# Shaping a nanobody against an Mrr-like domain

The target is the restriction system protein Mrr-like N-terminal domain-containing protein from Bacteria candidate phyla.

Target sequence: MQKNSTKIANFSVNDLILFCIHSIVLNSEQCSFERLVKECFTLFPDTLKFSRYPIWPDSRKLDRPLRALRSEKLIIGDSKNYFILTKTGEEKALEVAKSLRQGKLL

Starting nanobody, numbered sequentially along the chain: QVQLQESGGGSVQAGGSLRLSCVASGSISSILFVDWYRQAPGKQRELVAGISSDGNTVYGDFVKGRFTISRDNAKNTVYLQMDSLKPEDTAVYYCAAYKARRRYIAEEYWGHGTQVTVSS

Predicted starting complex, target first:
């Protein structure tokens, strides 16, 4: 939706990725790298699309955000295993979710 | 509910080696990851190495093949073999364990740290 694309520009990529991890975990799924790419592209396609092939995700766009989230101790794990949230990561993801609801992006 | 005890720190000259140990006790059956972090004065903690319950390893970029993380399940111990030490490796080294509580949300446990000092 056009409104969702405009509102997404007001959130950091790191916040949106953290929200996606949280969404997967709340559904009791393992957050593998591939599952995360699918979730992020489904919910926030403009964040991950290829410039020339916009219906395809560009998973390289997750690399730097994931390193940042782990450095900030919001997530644990890695792309060879899976990601889990810390307590702080869950708290921040809930704040992002609240902001997205208030912006009517959910 | 998980206790972690680091050991093996100390002083060594540049080029030397140390092996750190992290012994876990308590309710350890659902630990998913064990990481080593380090913190030098005035700097933020940074990931040194991590090992998953499946044995997969990850290393911080600065390690560049000098350190090796490993596990001995019989002793509930995770090791960090540190070779080719540099003065820049001087820091307090912390062991952290991440235990699944619900779904994939972790409860974290930390050791008290062990000092590593590398002199030039």
């Amino acid at each position: 939706m056009q409104k969702n694309s405009t509102k997404i520009a007001n959130f950091s990529v790191n916040d949106l990725i953290l929200f996606c991890i949280h969404s997967i975990v709340l559904n009791s799924e393992q957050c593998s790298f591939e599952r995360l790419v699918k979730e992020c592209f489904t919910l926030f396609p403009d964040t991950l699309k290829f410039s020339r092939y916009p219906i395809w995700p560009d998973s390289r766009k997750l690399d730097r955000p994931l390193r940042a989230l782990r450095s900030e101790k919001l997530i644990i794990g890695d792309s060879k295993n899976y990601f889990i949230l810390t307590k702080t990561g869950e708290e921040k993801a809930l704040e992002v979710a609240k902001s997205l609801r208030q912006g009517k992006l959910l | 509910q998980v206790q972690l005890q680091e050991s093996g720190g100390g002083s060594v000259q540049a080029g030397g080696s140390l092996r750190l140990s992290c012994v876990a006790s308590g309710s350890i059956s659902s630990i998913l990851f064990v990481d080593w972090y380090r913190q030098a004065p005035g700097k933020q903690r940074e990931l040194v190495a991590g090992i998953s319950s499946d044995g997969n390893t990850v290393y911080g970029d600065f390690v560049k093949g000098r350190f090796t993380i490993s596990r001995d399940n019989a002793k509930n111990t995770v090791y960090l073999q540190m070779d080719s030490l540099k003065p820049e490796d001087t820091a307090v080294y912390y062991c952290a364990a991440y235990k699944a509580r619900r779904r994939y949300i972790a409860e974290e446990y930390w050791g008290h740290g062990t000092q590593v000092t590398v002199s030039s």

All structures and binding changes here are computed predictions, not measurements.

## CDR3, CDR1 and the target's strands

Problem: What do Y104N and I105T, neighbours in CDR3, do to the starting design?

Solution: They are predicted to weaken binding. Binder Tyr104 rests against target Val25, Glu29, Gln30, Tyr82 and Ile84, with a backbone hydrogen bond to Leu85, while Ile105 meets target Val25, Leu85 and Glu90. Smaller polar residues probably cover this partly greasy patch poorly. The variant has no reliable pose, so the parent, our best design so far, stays.

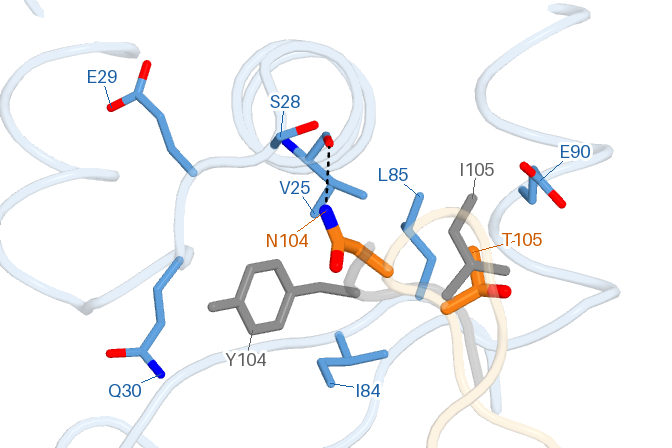
Y104N and I105T, with old side chains in gray, new ones in orange, and target residues including Val25, Ile84 and Leu85 in blue. These views use one predicted model apiece and draw its polar contacts as dashes; the discussion ignores those that don't recur across predictions.

Problem: How about F33I in CDR1 with I105L?

Solution: This variant scores below the parent. Binder Phe33 spans target Ile76, Gly77, Asn81, Tyr82 and Ile84. Both replacements remain hydrophobic, yet the model cannot place the variant confidently, suggesting that shape matters at one or both sites.

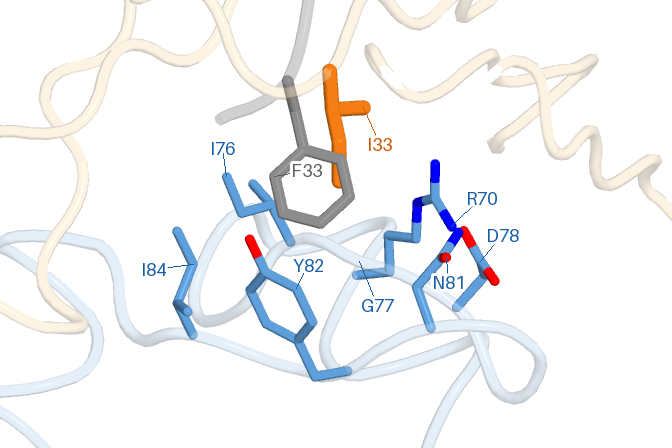
F33I beside target Ile76, Asn81, Tyr82 and Ile84.

Problem: What happens with Y98I and I105N, both in CDR3?

Solution: Predicted binding diminishes. Binder Tyr98 lies against target Ile76, which a shorter isoleucine may not reach, and Asn105 would bring a polar amide to target Val25 and Leu85. With the pose uncertain, either could be responsible.

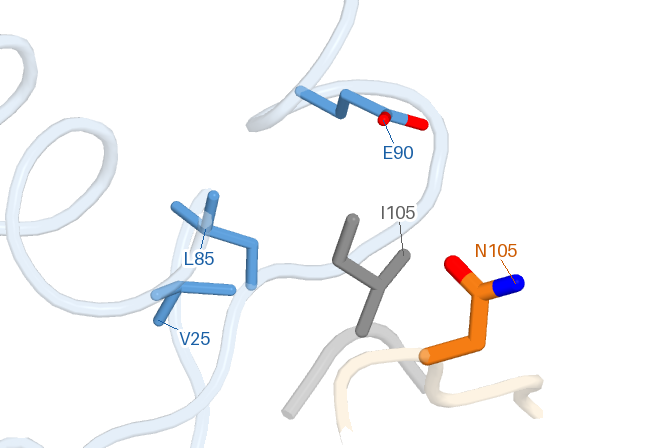
I105N, overlaid on the parent's pose, near target Val25, Leu85 and Glu90.

Problem: And F33L together with Y98V?

Solution: The pair is predicted to weaken binding. Both original rings touch target Ile76, and smaller aliphatic side chains plausibly leave it underpacked. No dependable pose emerges to confirm this.

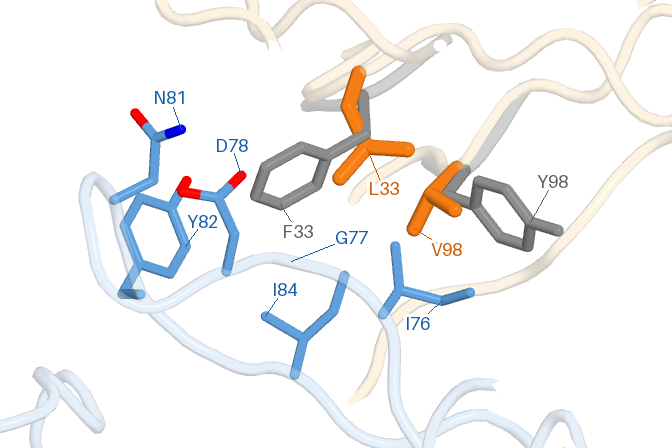
F33L and Y98V, overlaid on the parent's pose, around target Ile76, Tyr82 and Ile84.

Problem: Where do Y98N and Y104S take the design?

Solution: The variant scores below the parent and has no settled pose. Small polar groups replace both the ring on target Ile76 and the ring on Val25 and Ile84, which likely sacrifices buried surface. The starting design remains the parent.

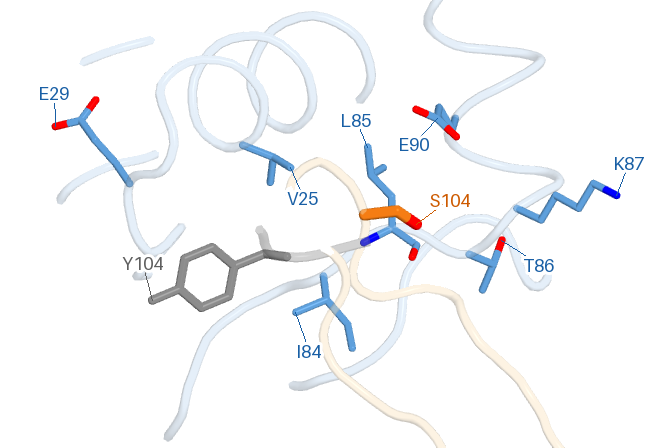
Y104S, overlaid on the parent's pose, near target Val25, Ile84 and Leu85.

## CDR2 and the target's loops

Problem: What is the effect of N56G and V58N in CDR2?

Solution: They are predicted to boost binding. Binder Asn56 hydrogen-bonds to target Asn81, whereas Gly56 only grazes it. Asn58 keeps valine's contact with target Asp78, and binder Tyr104 picks up target Ser28. These contacts don't readily explain the gain, though glycine may ease the turn and an amide may suit a charged neighbour. Both mutations carry forward.

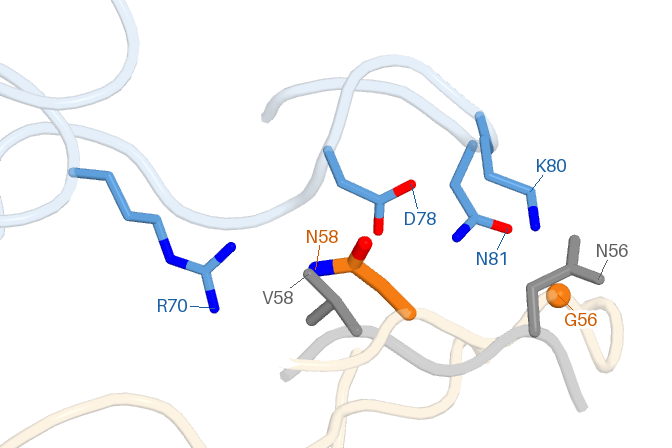
N56G and V58N beside target Asp78, Lys80 and Asn81.

Problem: What if S52I and T57N follow in the same loop?

Solution: Predicted binding falls sharply, and the pose becomes uncertain. Binder Ser52 hydrogen-bonds to target Asn81, which isoleucine's side chain cannot do, and the added bulk may crowd the loop. Thr57 only brushes target Lys80 and Asn81, but its replacement could also contribute.

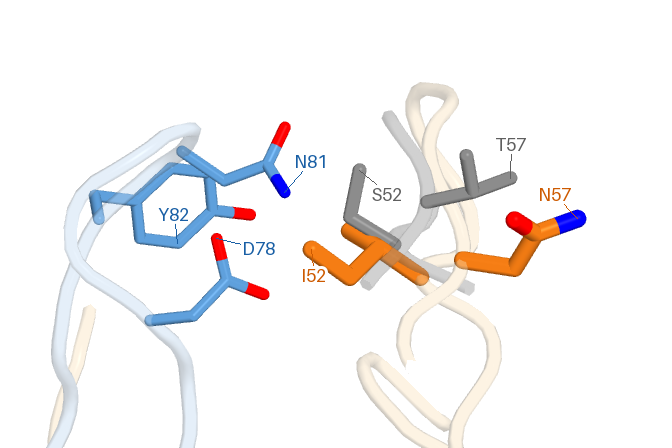
S52I and T57N near target Asp78, Asn81 and Tyr82.

Problem: How does F33Q fare alongside N58K?

Solution: It scores far below the parent, with no trustworthy pose. Glutamine is probably a poor substitute for the ring against target Ile76 and Ile84. Lys58 could in principle pair with target Asp78, but any such benefit is hidden here.

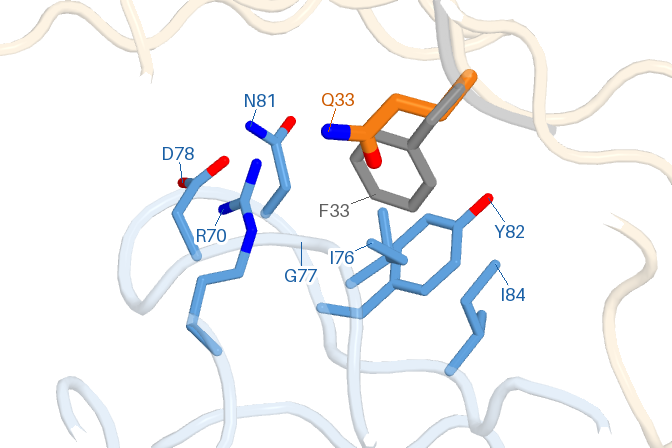
F33Q, overlaid on the parent's pose, facing target Ile76, Tyr82 and Ile84.

Problem: What do S53N and D54E bring to CDR2?

Solution: They are predicted to strengthen binding. Binder Ser53 and Asp54 sit just at the edge of contact. Asn53 now hydrogen-bonds to target Tyr82, while Glu54 leans on that tyrosine and hydrogen-bonds to target Gln30. Longer polar side chains seem to close the gap, and this variant becomes the parent.

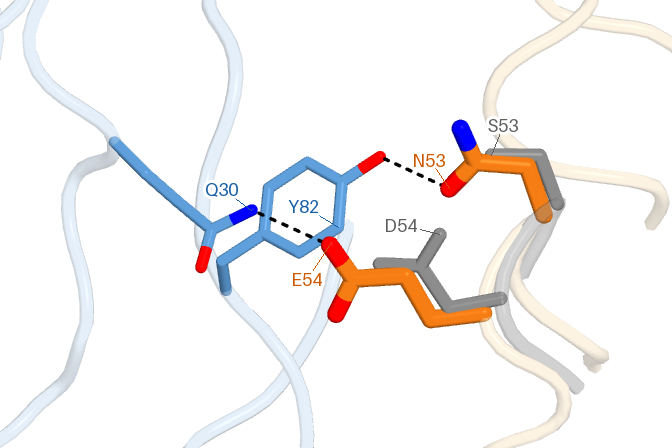
S53N and D54E with target Gln30 and Tyr82.

Problem: What comes of pairing E54I with Y98E?

Solution: A large predicted loss of binding follows, with no clear pose. Isoleucine cannot reproduce the bond from binder Glu54 to target Gln30, and Glu98 would set a charge against hydrophobic target Ile76. Either mismatch might account for it.

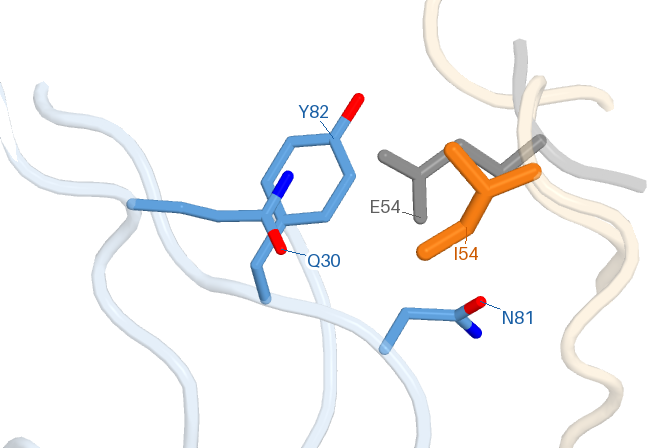
E54I near target Gln30, Asn81 and Tyr82.

## CDR1 and CDR3 across the target's face

Problem: How does the parent respond to F33L with R102K in CDR3?

Solution: The mutations are predicted to diminish binding greatly. Binder Arg102 forms a salt bridge with target Glu90, and lysine keeps the charge but has less reach and fewer hydrogen-bond donors. Position 33 also loses its ring. The pose is too uncertain to show which matters more.

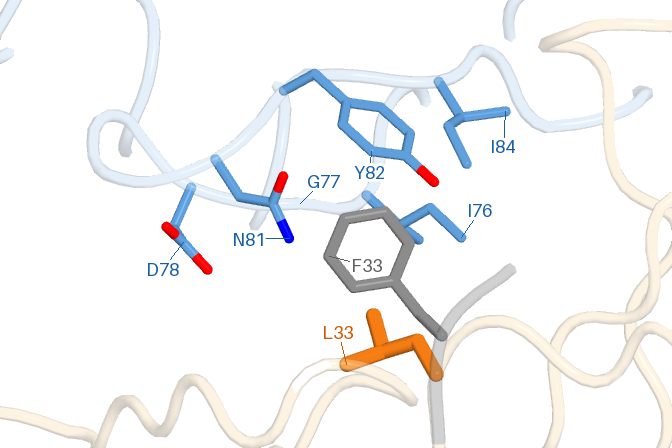
F33L beside target Ile76, Tyr82 and Ile84.

Problem: What about two prolines, L32P in CDR1 and R103P in CDR3?

Solution: This variant scores far below the parent. Pro32 still touches target Ile84, and Pro103 still touches target Ser28, though arginine's hydrogen bond to that serine is gone. So small a change in contacts hardly explains the drop; proline's rigid backbone may strain the loops.

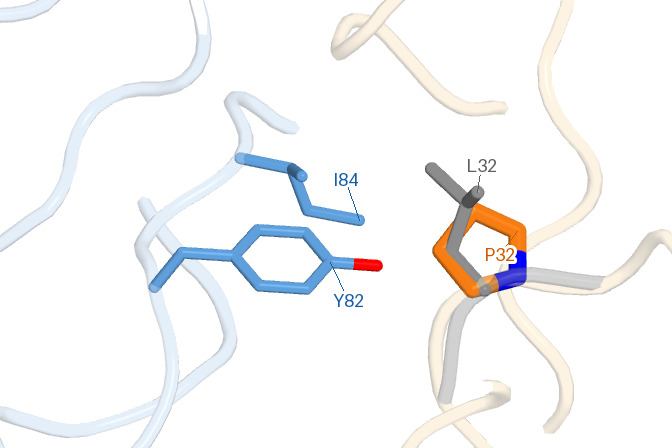
L32P next to target Tyr82 and Ile84.

Problem: What happens when F33W joins R101F in CDR3?

Solution: Together they are predicted to boost binding. Trp33 meets the same target residues as phenylalanine, presumably covering them more fully. Arg101 has no lasting contact, whereas Phe101 settles against target Lys87, perhaps also relieving repulsion between positive charges. Elsewhere, binder Tyr37 gains contact with target Lys73, and a hydrogen bond to target Asn81 passes from binder Ser52 to the backbone of Thr57. Neither mutation can claim sole credit, and both carry forward.

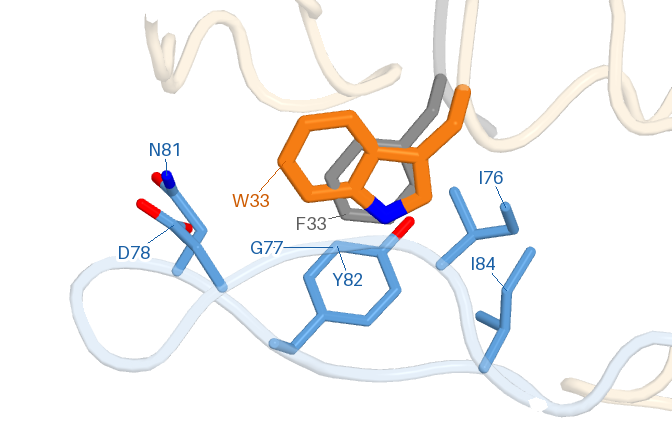
F33W against target Ile76, Asn81, Tyr82 and Ile84.

Problem: How do F101K and Y104R play out in CDR3?

Solution: Binding is predicted to weaken severely, and no reliable pose remains. Lys101 would put a positive charge back near target Lys87. Arg104 would replace the widely connected tyrosine with a flexible, charged chain, probably a poor match for target Val25 and Ile84.

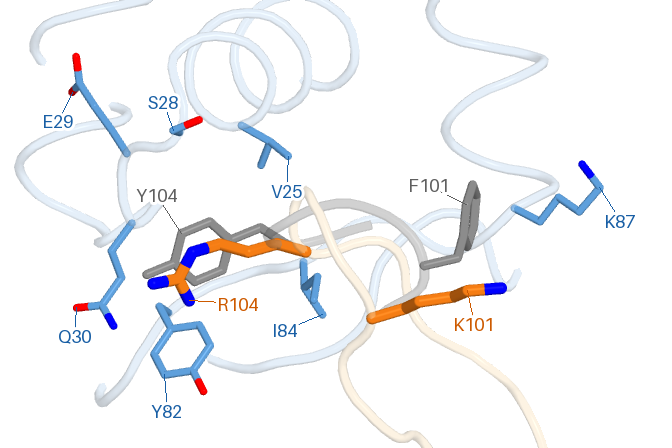
F101K and Y104R among target Val25, Tyr82, Ile84 and Lys87.

## CDR2 and the polar rim

Problem: What do S52A and G56L do in CDR2?

Solution: The variant scores far below the parent. Ala52 loses serine's contact with target Tyr82, while Leu56 presses against target Asn81. Binder Asn53, Glu54 and Thr57 all lose their hydrogen bonds to the target, suggesting that the loop shifts. New contacts from binder Ile105 and Glu107 to target Lys87, including a Glu107 salt bridge, apparently fail to compensate.

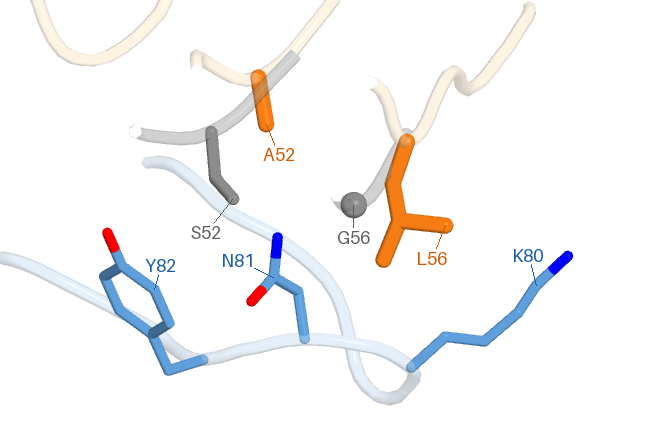
S52A and G56L near target Lys80, Asn81 and Tyr82.

Problem: What is the result of E54D with R102T in CDR3?

Solution: They are predicted to diminish binding steeply, leaving the pose unresolved. Aspartate keeps the charge but may fall short of target Gln30, as it did before D54E. Threonine cannot replace the salt bridge from binder Arg102 to target Glu90. The parent stays.

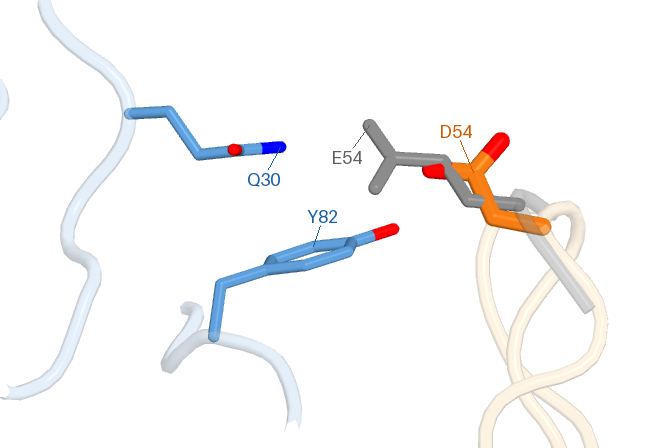
E54D beside target Gln30 and Tyr82.

## What this target wants

The best design carries F33W, S53N, D54E, N56G, V58N and R101F. It scores far above the start, with a confidently predicted interface.

Final sequence: QVQLQESGGGSVQAGGSLRLSCVASGSISSILWVDWYRQAPGKQRELVAGISNEGGTNYGDFVKGRFTISRDNAKNTVYLQMDSLKPEDTAVYYCAAYKAFRRYIAEEYWGHGTQVTVSS

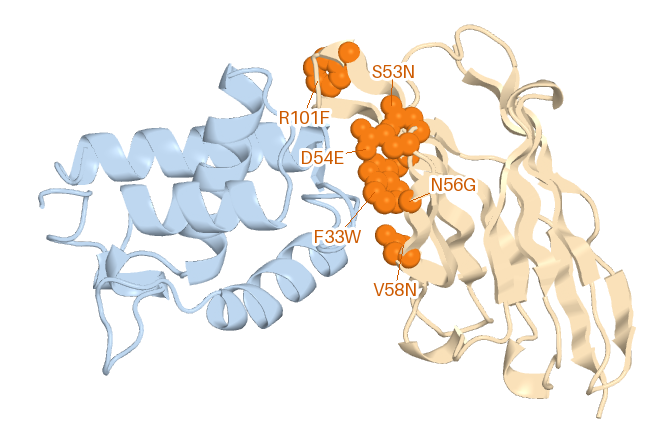
The final complex, with the target in pale blue, the binder in pale orange and side chains that differ from the start as orange spheres.

Since every variant pairs two mutations, preferences at single positions are inferences. The predictions favor aromatic rings at the centre: binder Trp33 and Tyr98 on target Ile76, and Tyr104 across target Val25, Tyr82 and Ile84. Binder Leu32 and Ile105 add hydrophobic packing, Phe101 covers target Lys87, and the backbones of Tyr104 and Ala106 hydrogen-bond to target Leu85.

Around the rim, they favor polar side chains with enough reach: binder Asn53 to target Tyr82, Glu54 to Gln30, and Arg102 to Glu90. The final model also pairs binder Asp35 with target Arg70, though no variant tests this. CDR2 does best with Ser52, Gly56 and Asn58.

The predictions argue against shrinking or charging the central rings, replacing Ile105, shortening binder residues 54 and 102, adding bulk at 52 or 56, and placing prolines at 32 and 103.